User: The target is the outer membrane protein assembly factor BamE domain-containing protein from Nevskia.

Target sequence: MNAFRAVTLAGVFALAACSSKVTPENYDKIGPGMSRAEVHAILGKPDDVNAEDIGGLLSLSKERWHAGKKVLTVTYGNDSVALKSFETESDTPK

Starting minibinder: SEFKRLVEEILDILEELIEELDEDDENYKPVKAVKEIIEEMLEAYDGGEEDERIIKEFIRLVVKAFKKKKGISKKRVNRLERVYKKLDKAPN

Co-folded model of the target and the binder:
């Protein structure tokens, strides 16, 4: 009757396994016109989200993922990828 | 290129809109965000047809949204629409 002790350690391992999917390989998979849901399936949850709604017809959003000093940015118009970039933060002062 | 020049004209009109808005106006942030997105799109633009299609579609949505939005200059929006129509017809 000792089957349940290993389950407690699995929770700790899950924390240690939380790593970013923000890699050059995954960045290359993102393309123009790709949906927000498809991007999230590749990159996971964004670190930062800025969003604007204009006239109820246009939803603008910018999502950012950090990988050390590098930042992957995806910009959407109505949940469709319009732009992507993957740059070192210190090279873009703004 | 003719495409890039027309998009730059769009950006000029958006700057004029921003200059007409007080910073606390409800339209200031949205118009500024649109301009910044288009600037980034143009900066990333490499002459590809897919990029041109995406930029044209975004600007089309912007014009449509601004025509409905109260407090945005109709004169400026009409100018945006005229430039967009040229841009939509421009060859690669």
């Amino acid at each position: 009757m000792n089957a349940f002790r290993a389950v407690t350690l699995a929770g700790v391992f899950a924390l240690a396994a939380c790593s970013s999917k923000v890699t050059p390989e995954n960045y290359d998979k993102i393309g123009p016109g790709m949906s927000r849901a498809e991007v999230h399936a590749i990159l996971g949850k964004p670190d930062d989200v800025n969003a604007e709604d204009i006239g109820g017809l246009l939803s603008l959003s910018k999502e950012r993922w950090h990988a050390g000093k590098k930042v992957l940015t995806v910009t959407y118009g109505n949940d469709s990828v319009a732009l992507k970039s993957f740059e070192t933060e210190s090279d873009t002062p703004k | 290129s003719e495409f890039k020049r027309l998009v730059e004209e769009i950006l000029d009109i958006l700057e004029e809109l921003i200059e007409e808005l007080d910073e606390d106006d409800e339209n200031y942030k949205p118009v500024k965000a649109v301009k910044e997105i288009i600037e980034e799109m143009l900066e990333a633009y490499d002459g590809g047809e897919e990029d041109e299609r995406i930029i044209k579609e975004f600007i089309r949505l912007v014009v449509k949204a601004f025509k409905k939005k109260k407090g945005i200059s109709k004169k400026r929006v009409n100018r945006l629409e005229r430039v967009y129509k040229k841009l939509d017809k421009a060859p690669n």

All structures and binding effects discussed here are computed predictions, not measurements.

The first design changes binder Pro30 to Arg and Lys69 to Leu. Pro30, in helix 2, rests on target Ile54, while Lys69, in a loop, grazes target Gly55. Is the pair likely to make the binder stickier?

Reply: Yes, likely stickier, and this becomes the reference. Arg30 keeps the Ile54 contact, forms a salt bridge with target Glu52 and hydrogen-bonds to the backbone of target Asp53. Leu69 also meets Ile54, and binder Lys29 pairs with Glu52. Both charge pairing and nonpolar packing may help, but the two mutations cannot be credited separately.

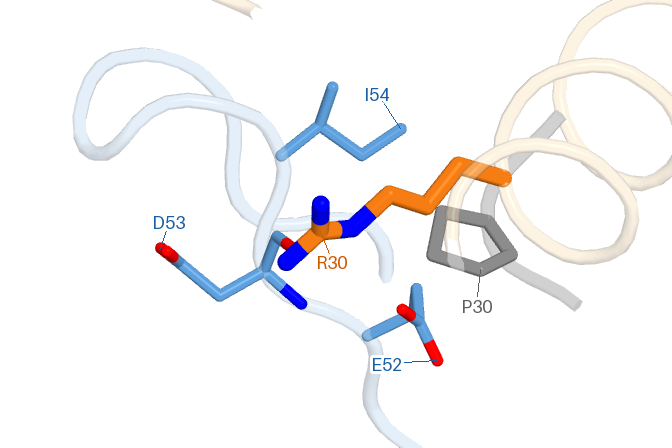
Pro30 to Arg, with the old side chain gray, the new one orange, and target Glu52, Asp53 and Ile54 blue. Here and below, any dashes link polar atoms that lie close in one sampled model; the description keeps to bonds found in a majority of the models.

User: Binder Arg30 now touches target Glu52, Asp53 and Ile54. Is Arg30 to Lys predicted to improve on the reference?

Reply: Yes, a predicted improvement, and it is carried forward. Lys30 lies against Glu52 and Ile54 without the salt bridge or backbone hydrogen bond, so the contacts do not explain the gain.

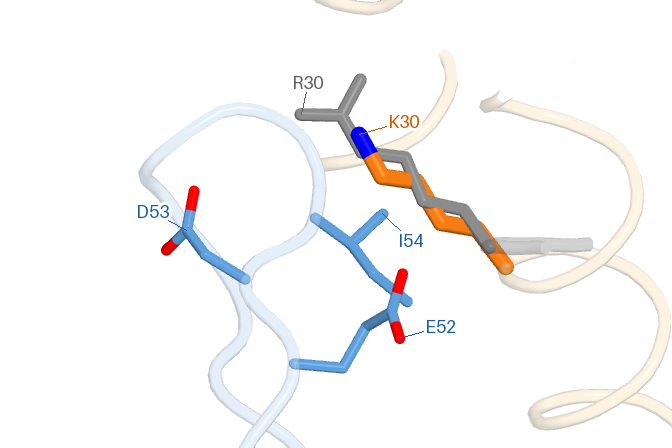
Arg30 to Lys, beside target Glu52, Asp53 and Ile54.

User: Binder Lys30 touches target Glu52 and Ile54, and Leu69 also touches Ile54. What would you anticipate from Lys30 to Asn with Leu69 to Lys?

Reply: A large decline in predicted binding, so the reference stands. Asn30 reaches only Ile54, while Lys69 contacts target Ile54 and Gly55. Losing a long, positive side chain near Glu52 may be costly, as may replacing leucine beside a nonpolar residue.

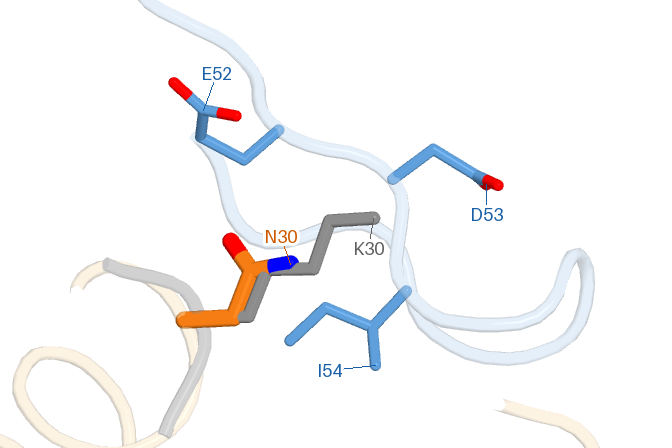
Lys30 to Asn, with target Glu52, Asp53 and Ile54.

User: Binder Val34, in helix 2, only brushes target Ile54 and Leu60. Assess whether Val34 to Phe is likely to gain or lose affinity.

Reply: It is likely to lose a great deal and is dropped. The complex can no longer be modelled with confidence, so there are no reliable contacts to interpret. The ring may be hard to accommodate here.

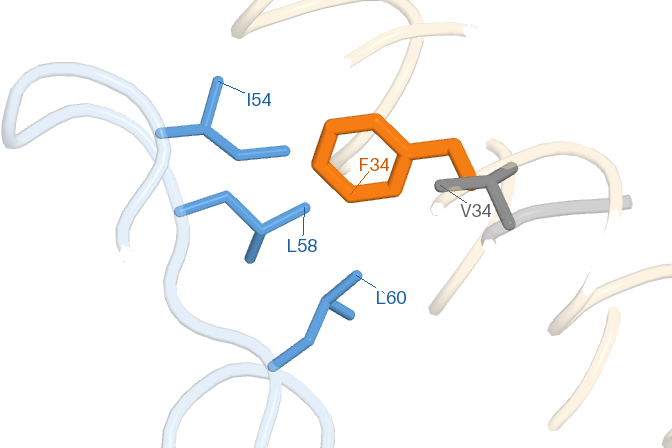
Val34 to Phe, near target Ile54, Leu58 and Leu60.

User: Binder Ala65, in helix 3, sits against target Ile54. Is Ala65 to Trp predicted to strengthen or weaken binding?

Reply: It is predicted to weaken it greatly, so alanine stays. No dependable binding arrangement emerges. Plausibly, a small side chain lets this helix approach the target more closely than a bulky one allows.

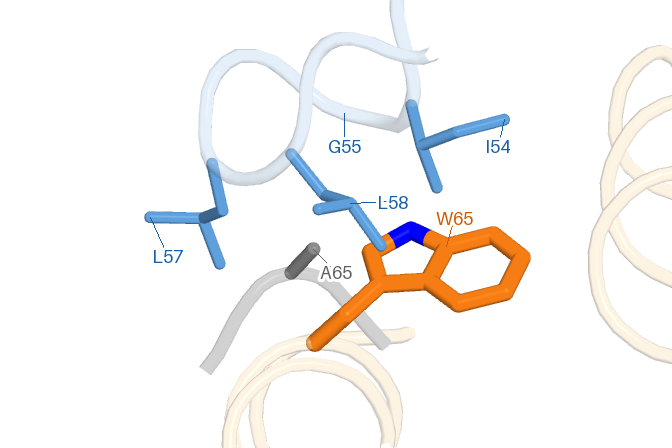
Ala65 to Trp, with target Ile54, Gly55, Leu57 and Leu58.

User: Binder Met41, in helix 2, contacts target Ala82 and Leu83. Is Met41 to Leu likely to make the binder stickier?

Reply: No, likely less sticky, and it is not kept. Leu41 holds Leu83 but loses Ala82, suggesting that methionine's longer, flexible chain spans this patch better. Elsewhere, binder Glu40 gains a salt bridge to target Lys62, while binder Lys30 and Phe58 lose target Glu52 and Gly77, respectively.

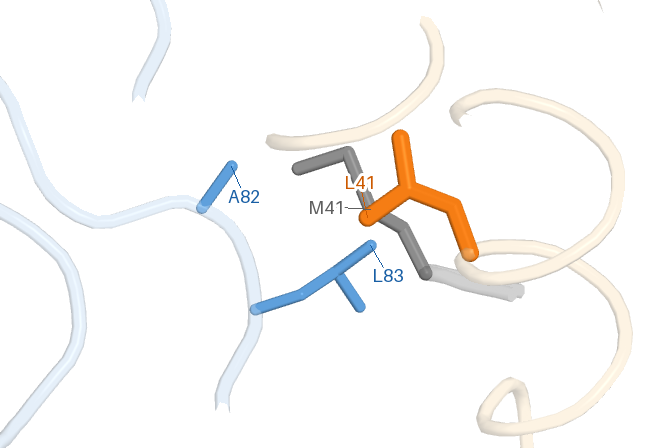
Met41 to Leu, beside target Ala82 and Leu83.

User: The next design combines Lys30 to Arg, Gly47 to Arg and Lys68 to Arg. Lys30 touches target Glu52 and Ile54, Gly47 in helix 2 has no stable target contact, and Lys68 in helix 3 meets target Gly55 and Leu57. Is this predicted to improve on the reference?

Reply: Yes, a large predicted improvement, making it the new reference. Arg30 forms a salt bridge with Glu52 and keeps Ile54, Arg47 has no lasting target partner, and Arg68 retains lysine's contacts. Binder Glu50 and Asp51 now meet target Pro32, and binder Ile54 reaches target Gly33. This wider coverage of the target loop may contribute. No single mutation earns the credit, especially as arginine at position 30 fares worse than lysine in the earlier direct comparison.

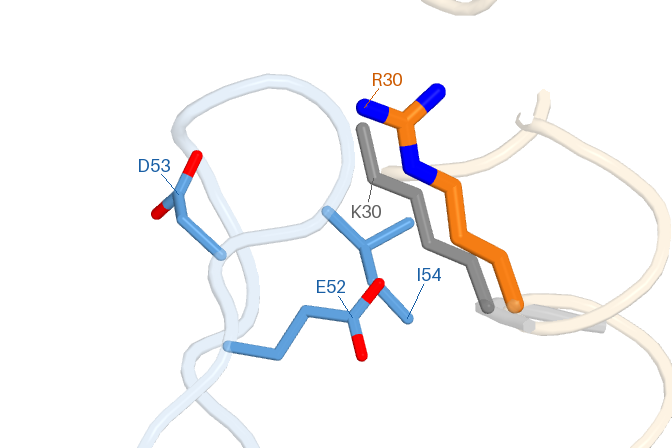
Lys30 to Arg, with target Glu52, Asp53 and Ile54.

User: Binder Val34 grazes target Ile54 and Leu60, Val62 in helix 3 grazes target Leu58, and Leu69 rests on target Ile54. What would you anticipate from Val34 to Phe, Val62 to Tyr and Leu69 to Val together?

Reply: A predicted decline, so none is kept. Tyr62 lies against target Ile54, Leu58 and Leu60, but Phe34 finds no steady partner and the shorter Val69 only skims target Ile54 and Gly55. Binder Phe58 gains target Ala82, while binder Asp51 loses target Pro32. The losses, or the bulk of two new rings, may outweigh the added packing.

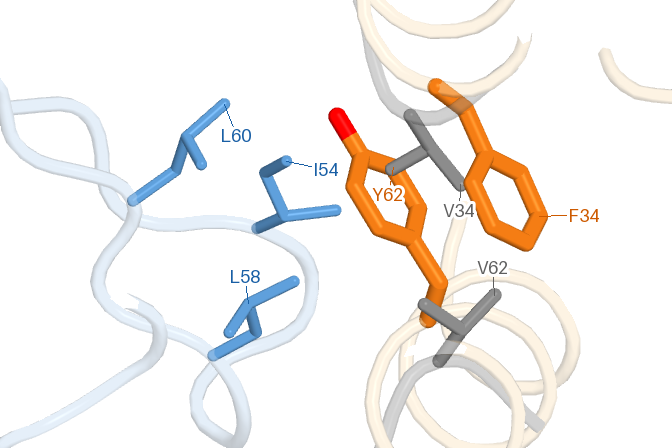
Val62 to Tyr and Val34 to Phe, near target Ile54, Leu58 and Leu60.

User: In the current reference, binder Lys29 in helix 2 has no persistent target contact. Assess whether Lys29 to Arg is likely to gain or lose affinity.

Reply: Likely neither; affinity probably holds, and the reference stays. Arg29 forms a salt bridge with target Glu52, which may add little because binder Arg30 already pairs with that carboxylate.

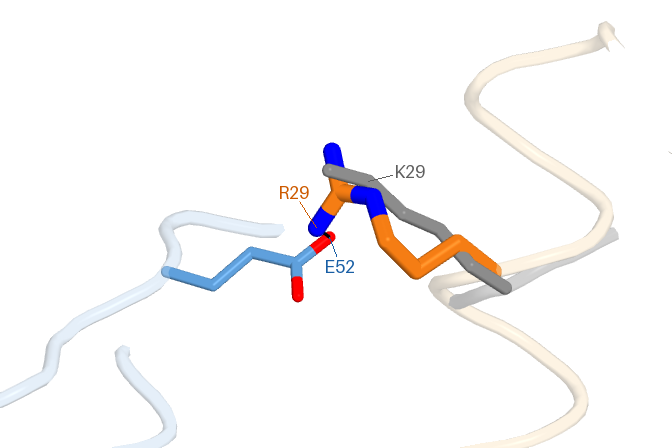
Lys29 to Arg, beside target Glu52.

User: Binder Glu49, in a loop, lightly touches target Pro32. Is Glu49 to Lys predicted to strengthen or weaken binding?

Reply: Neither; predicted binding stays about the same, and Glu49 remains. Lysine touches Pro32 just as lightly, suggesting that charge matters little at this peripheral position.

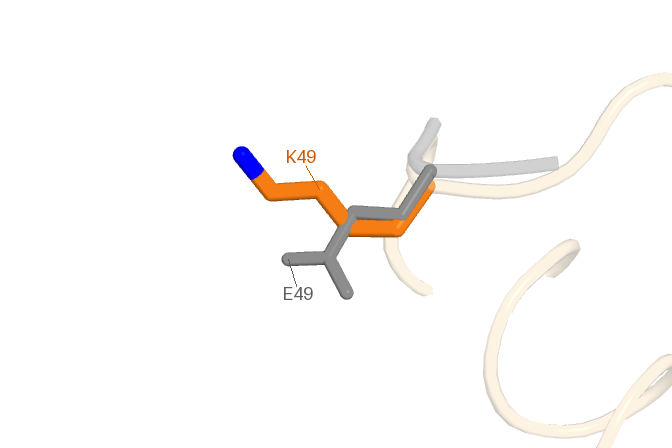
Glu49 to Lys, with no target residue close enough to draw.

User: Now Lys29 to Arg and Glu49 to Lys come with Glu50 to Ala. Of the original three, only loop residue Glu50 sits firmly against the target, at Pro32. Is this likely to make the binder stickier?

Reply: No, likely far less sticky, and the design is set aside. Arg29 again pairs with target Glu52 and Lys49 skims Pro32, but Ala50 and binder Asp51 both lose hold of Pro32. Since the other two mutations are neutral alone, suspicion falls on shortening Glu50, although a combined effect is possible.

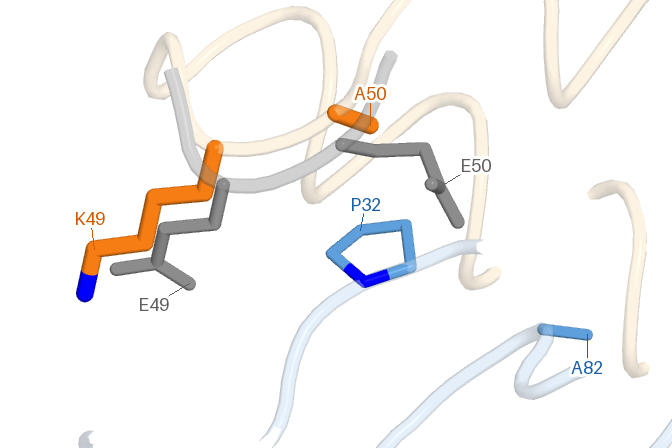
Glu50 to Ala and Glu49 to Lys, with target Pro32 and Ala82.

User: Binder Phe58, in helix 3, nestles against target Leu58, Leu60 and Gly77. Is Phe58 to Trp predicted to improve on the reference?

Reply: No, it is predicted to be a large step backward, so phenylalanine stays. Trp58 keeps Leu60 and Gly77 and adds target Tyr76 and Ala82, but leaves target Leu58. Binder Arg30 gains packing against target Glu52, while binder Asp51 and Ile54 lose target Pro32 and Gly33, respectively. The larger ring may shift the binder away from that loop.

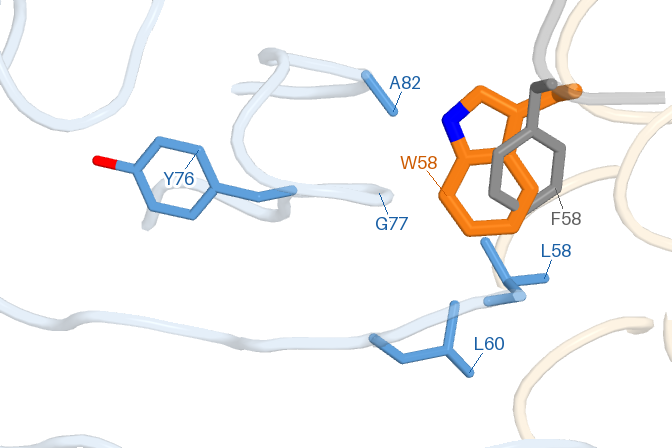
Phe58 to Trp, among target Leu58, Leu60, Tyr76, Gly77 and Ala82.

User: Along the same helix, Lys64 brushes target Leu57 and Ala65 contacts target Ile54. What would you anticipate from combining Phe58 to Trp, Lys64 to Trp and Ala65 to Thr?

Reply: A steep predicted decline, leaving the reference unchanged. Trp58 retains phenylalanine's partners, Trp64 meets Leu57, and Thr65 touches target Ile54, Leu57 and Leu58. Binder Glu40 gains a salt bridge to target Lys62, but Arg30 loses its bridge to target Glu52, and binder Glu50 and Asp51 leave target Pro32. Extra bulk on helix 3 may buy local contacts at the expense of the overall fit.

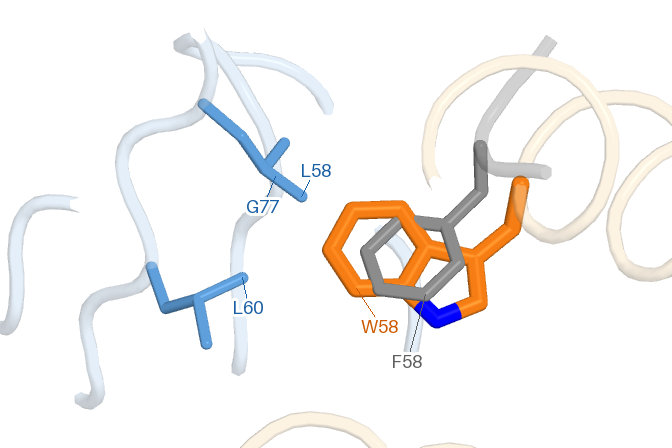
Phe58 to Trp, with target Leu58, Leu60 and Gly77.

User: The binder's own Ile54, in helix 3, covers target Pro32 and Gly33. Assess whether Ile54 to Pro is likely to gain or lose affinity.

Reply: It is likely to lose affinity sharply and is not adopted. Pro54 keeps only Pro32, and binder Asp51 loses its contact there. Proline has less reach and lacks a backbone amide hydrogen, so it may both reduce packing and disturb the helix.

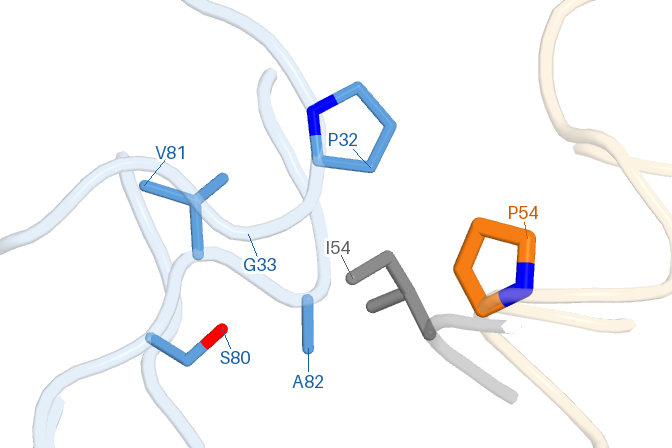
Binder Ile54 to Pro, near target Pro32, Gly33, Ser80, Val81 and Ala82.

User: Binder Lys70, in a loop, makes no consistent target contact. Is Lys70 to Pro predicted to strengthen or weaken binding?

Reply: Neither; predicted binding is about level, and the reference stands. Pro70 does not engage the target either, and a loop probably accommodates proline more readily than an interface helix does.

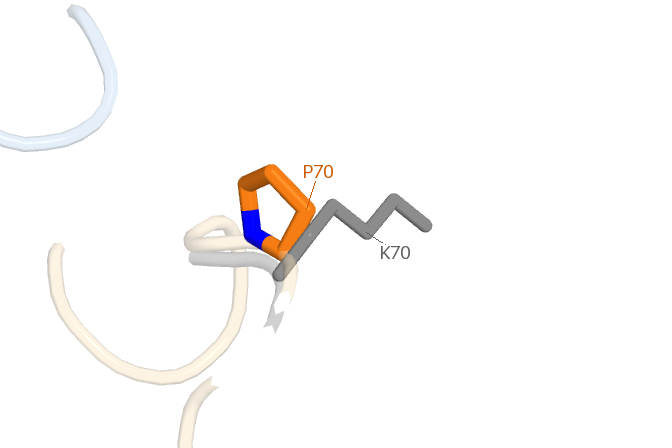
Lys70 to Pro, with no target residue near enough to show.

User: Binder Leu61, in helix 3, leans on target Leu58. Is Leu61 to Met likely to make the binder stickier?

Reply: No, likely unchanged, so leucine stays. Met61 contacts target Leu57 instead, apparently an even trade between neighbouring nonpolar partners.

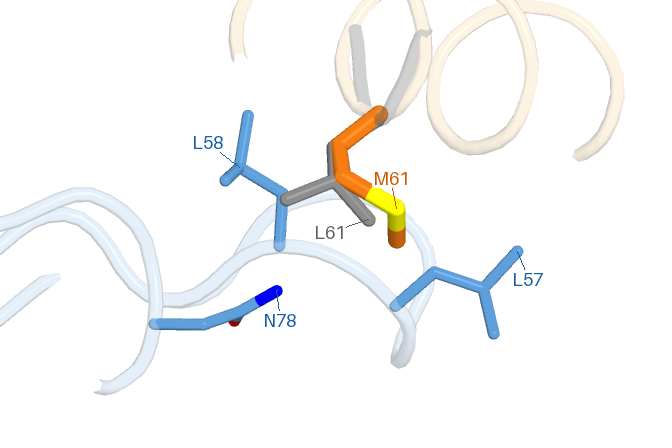
Leu61 to Met, beside target Leu57, Leu58 and Asn78.

User: Binder Glu43, in helix 2, has no regular partner on the target. Is Glu43 to Asp predicted to improve on the reference?

Reply: No, the two are predicted to be roughly equal, and Glu43 remains. Asp43 keeps the charge and likewise lacks a steady contact, so the interface probably changes little.

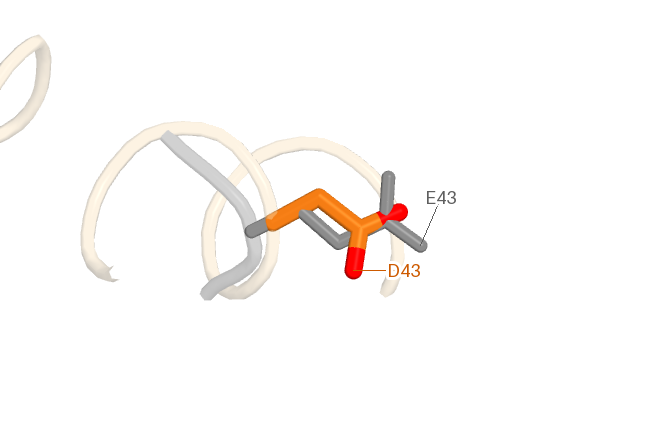
Glu43 to Asp, with no target residue close enough to appear.

User: Which design is best overall?

Reply: The predictions favor the design carrying Pro30 to Arg, Gly47 to Arg, Lys68 to Arg and Lys69 to Leu. It is expected to bind far better than the start, and its interface is modelled with confidence.

Final sequence: SEFKRLVEEILDILEELIEELDEDDENYKRVKAVKEIIEEMLEAYDRGEEDERIIKEFIRLVVKAFKRLKGISKKRVNRLERVYKKLDKAPN

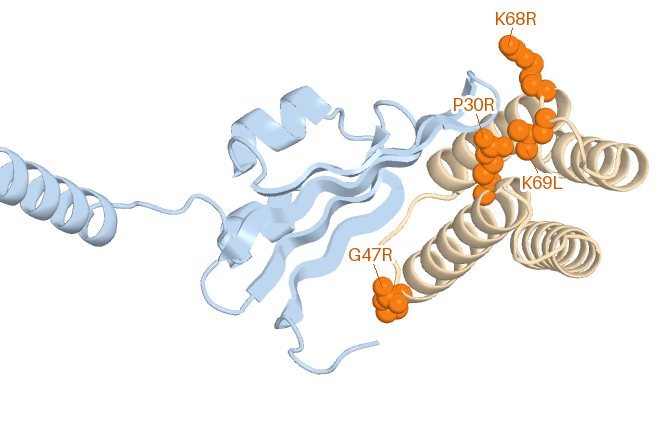
The whole final complex, with the target pale blue, the binder pale orange and side chains that differ from the start as orange spheres.

User: What does this target want from a binder?

Reply: The predictions favor closely fitting nonpolar side chains over the target's strands. Binder Phe58 covers target Leu58, Leu60 and Gly77, Ile37 meets target Leu60 and Thr75, and a flexible Met41 spans target Ala82 and Leu83. A small Ala65 joins Phe66 and Leu69 around target Ile54, while position 61 accepts leucine or methionine.

Around that core, they favor a long, positive residue at position 30 beside target Glu52, with Arg68 lying along target Gly55 and Leu57. They also favor keeping binder Glu50, Asp51 and Ile54 against the target's Pro32 loop.

They disfavor large rings at positions 34 and 65, tryptophan at 58, leucine at 41, proline at 54 and probably alanine at 50. Added contacts bring no predicted gain in the designs that also loosen the hold on target Pro32.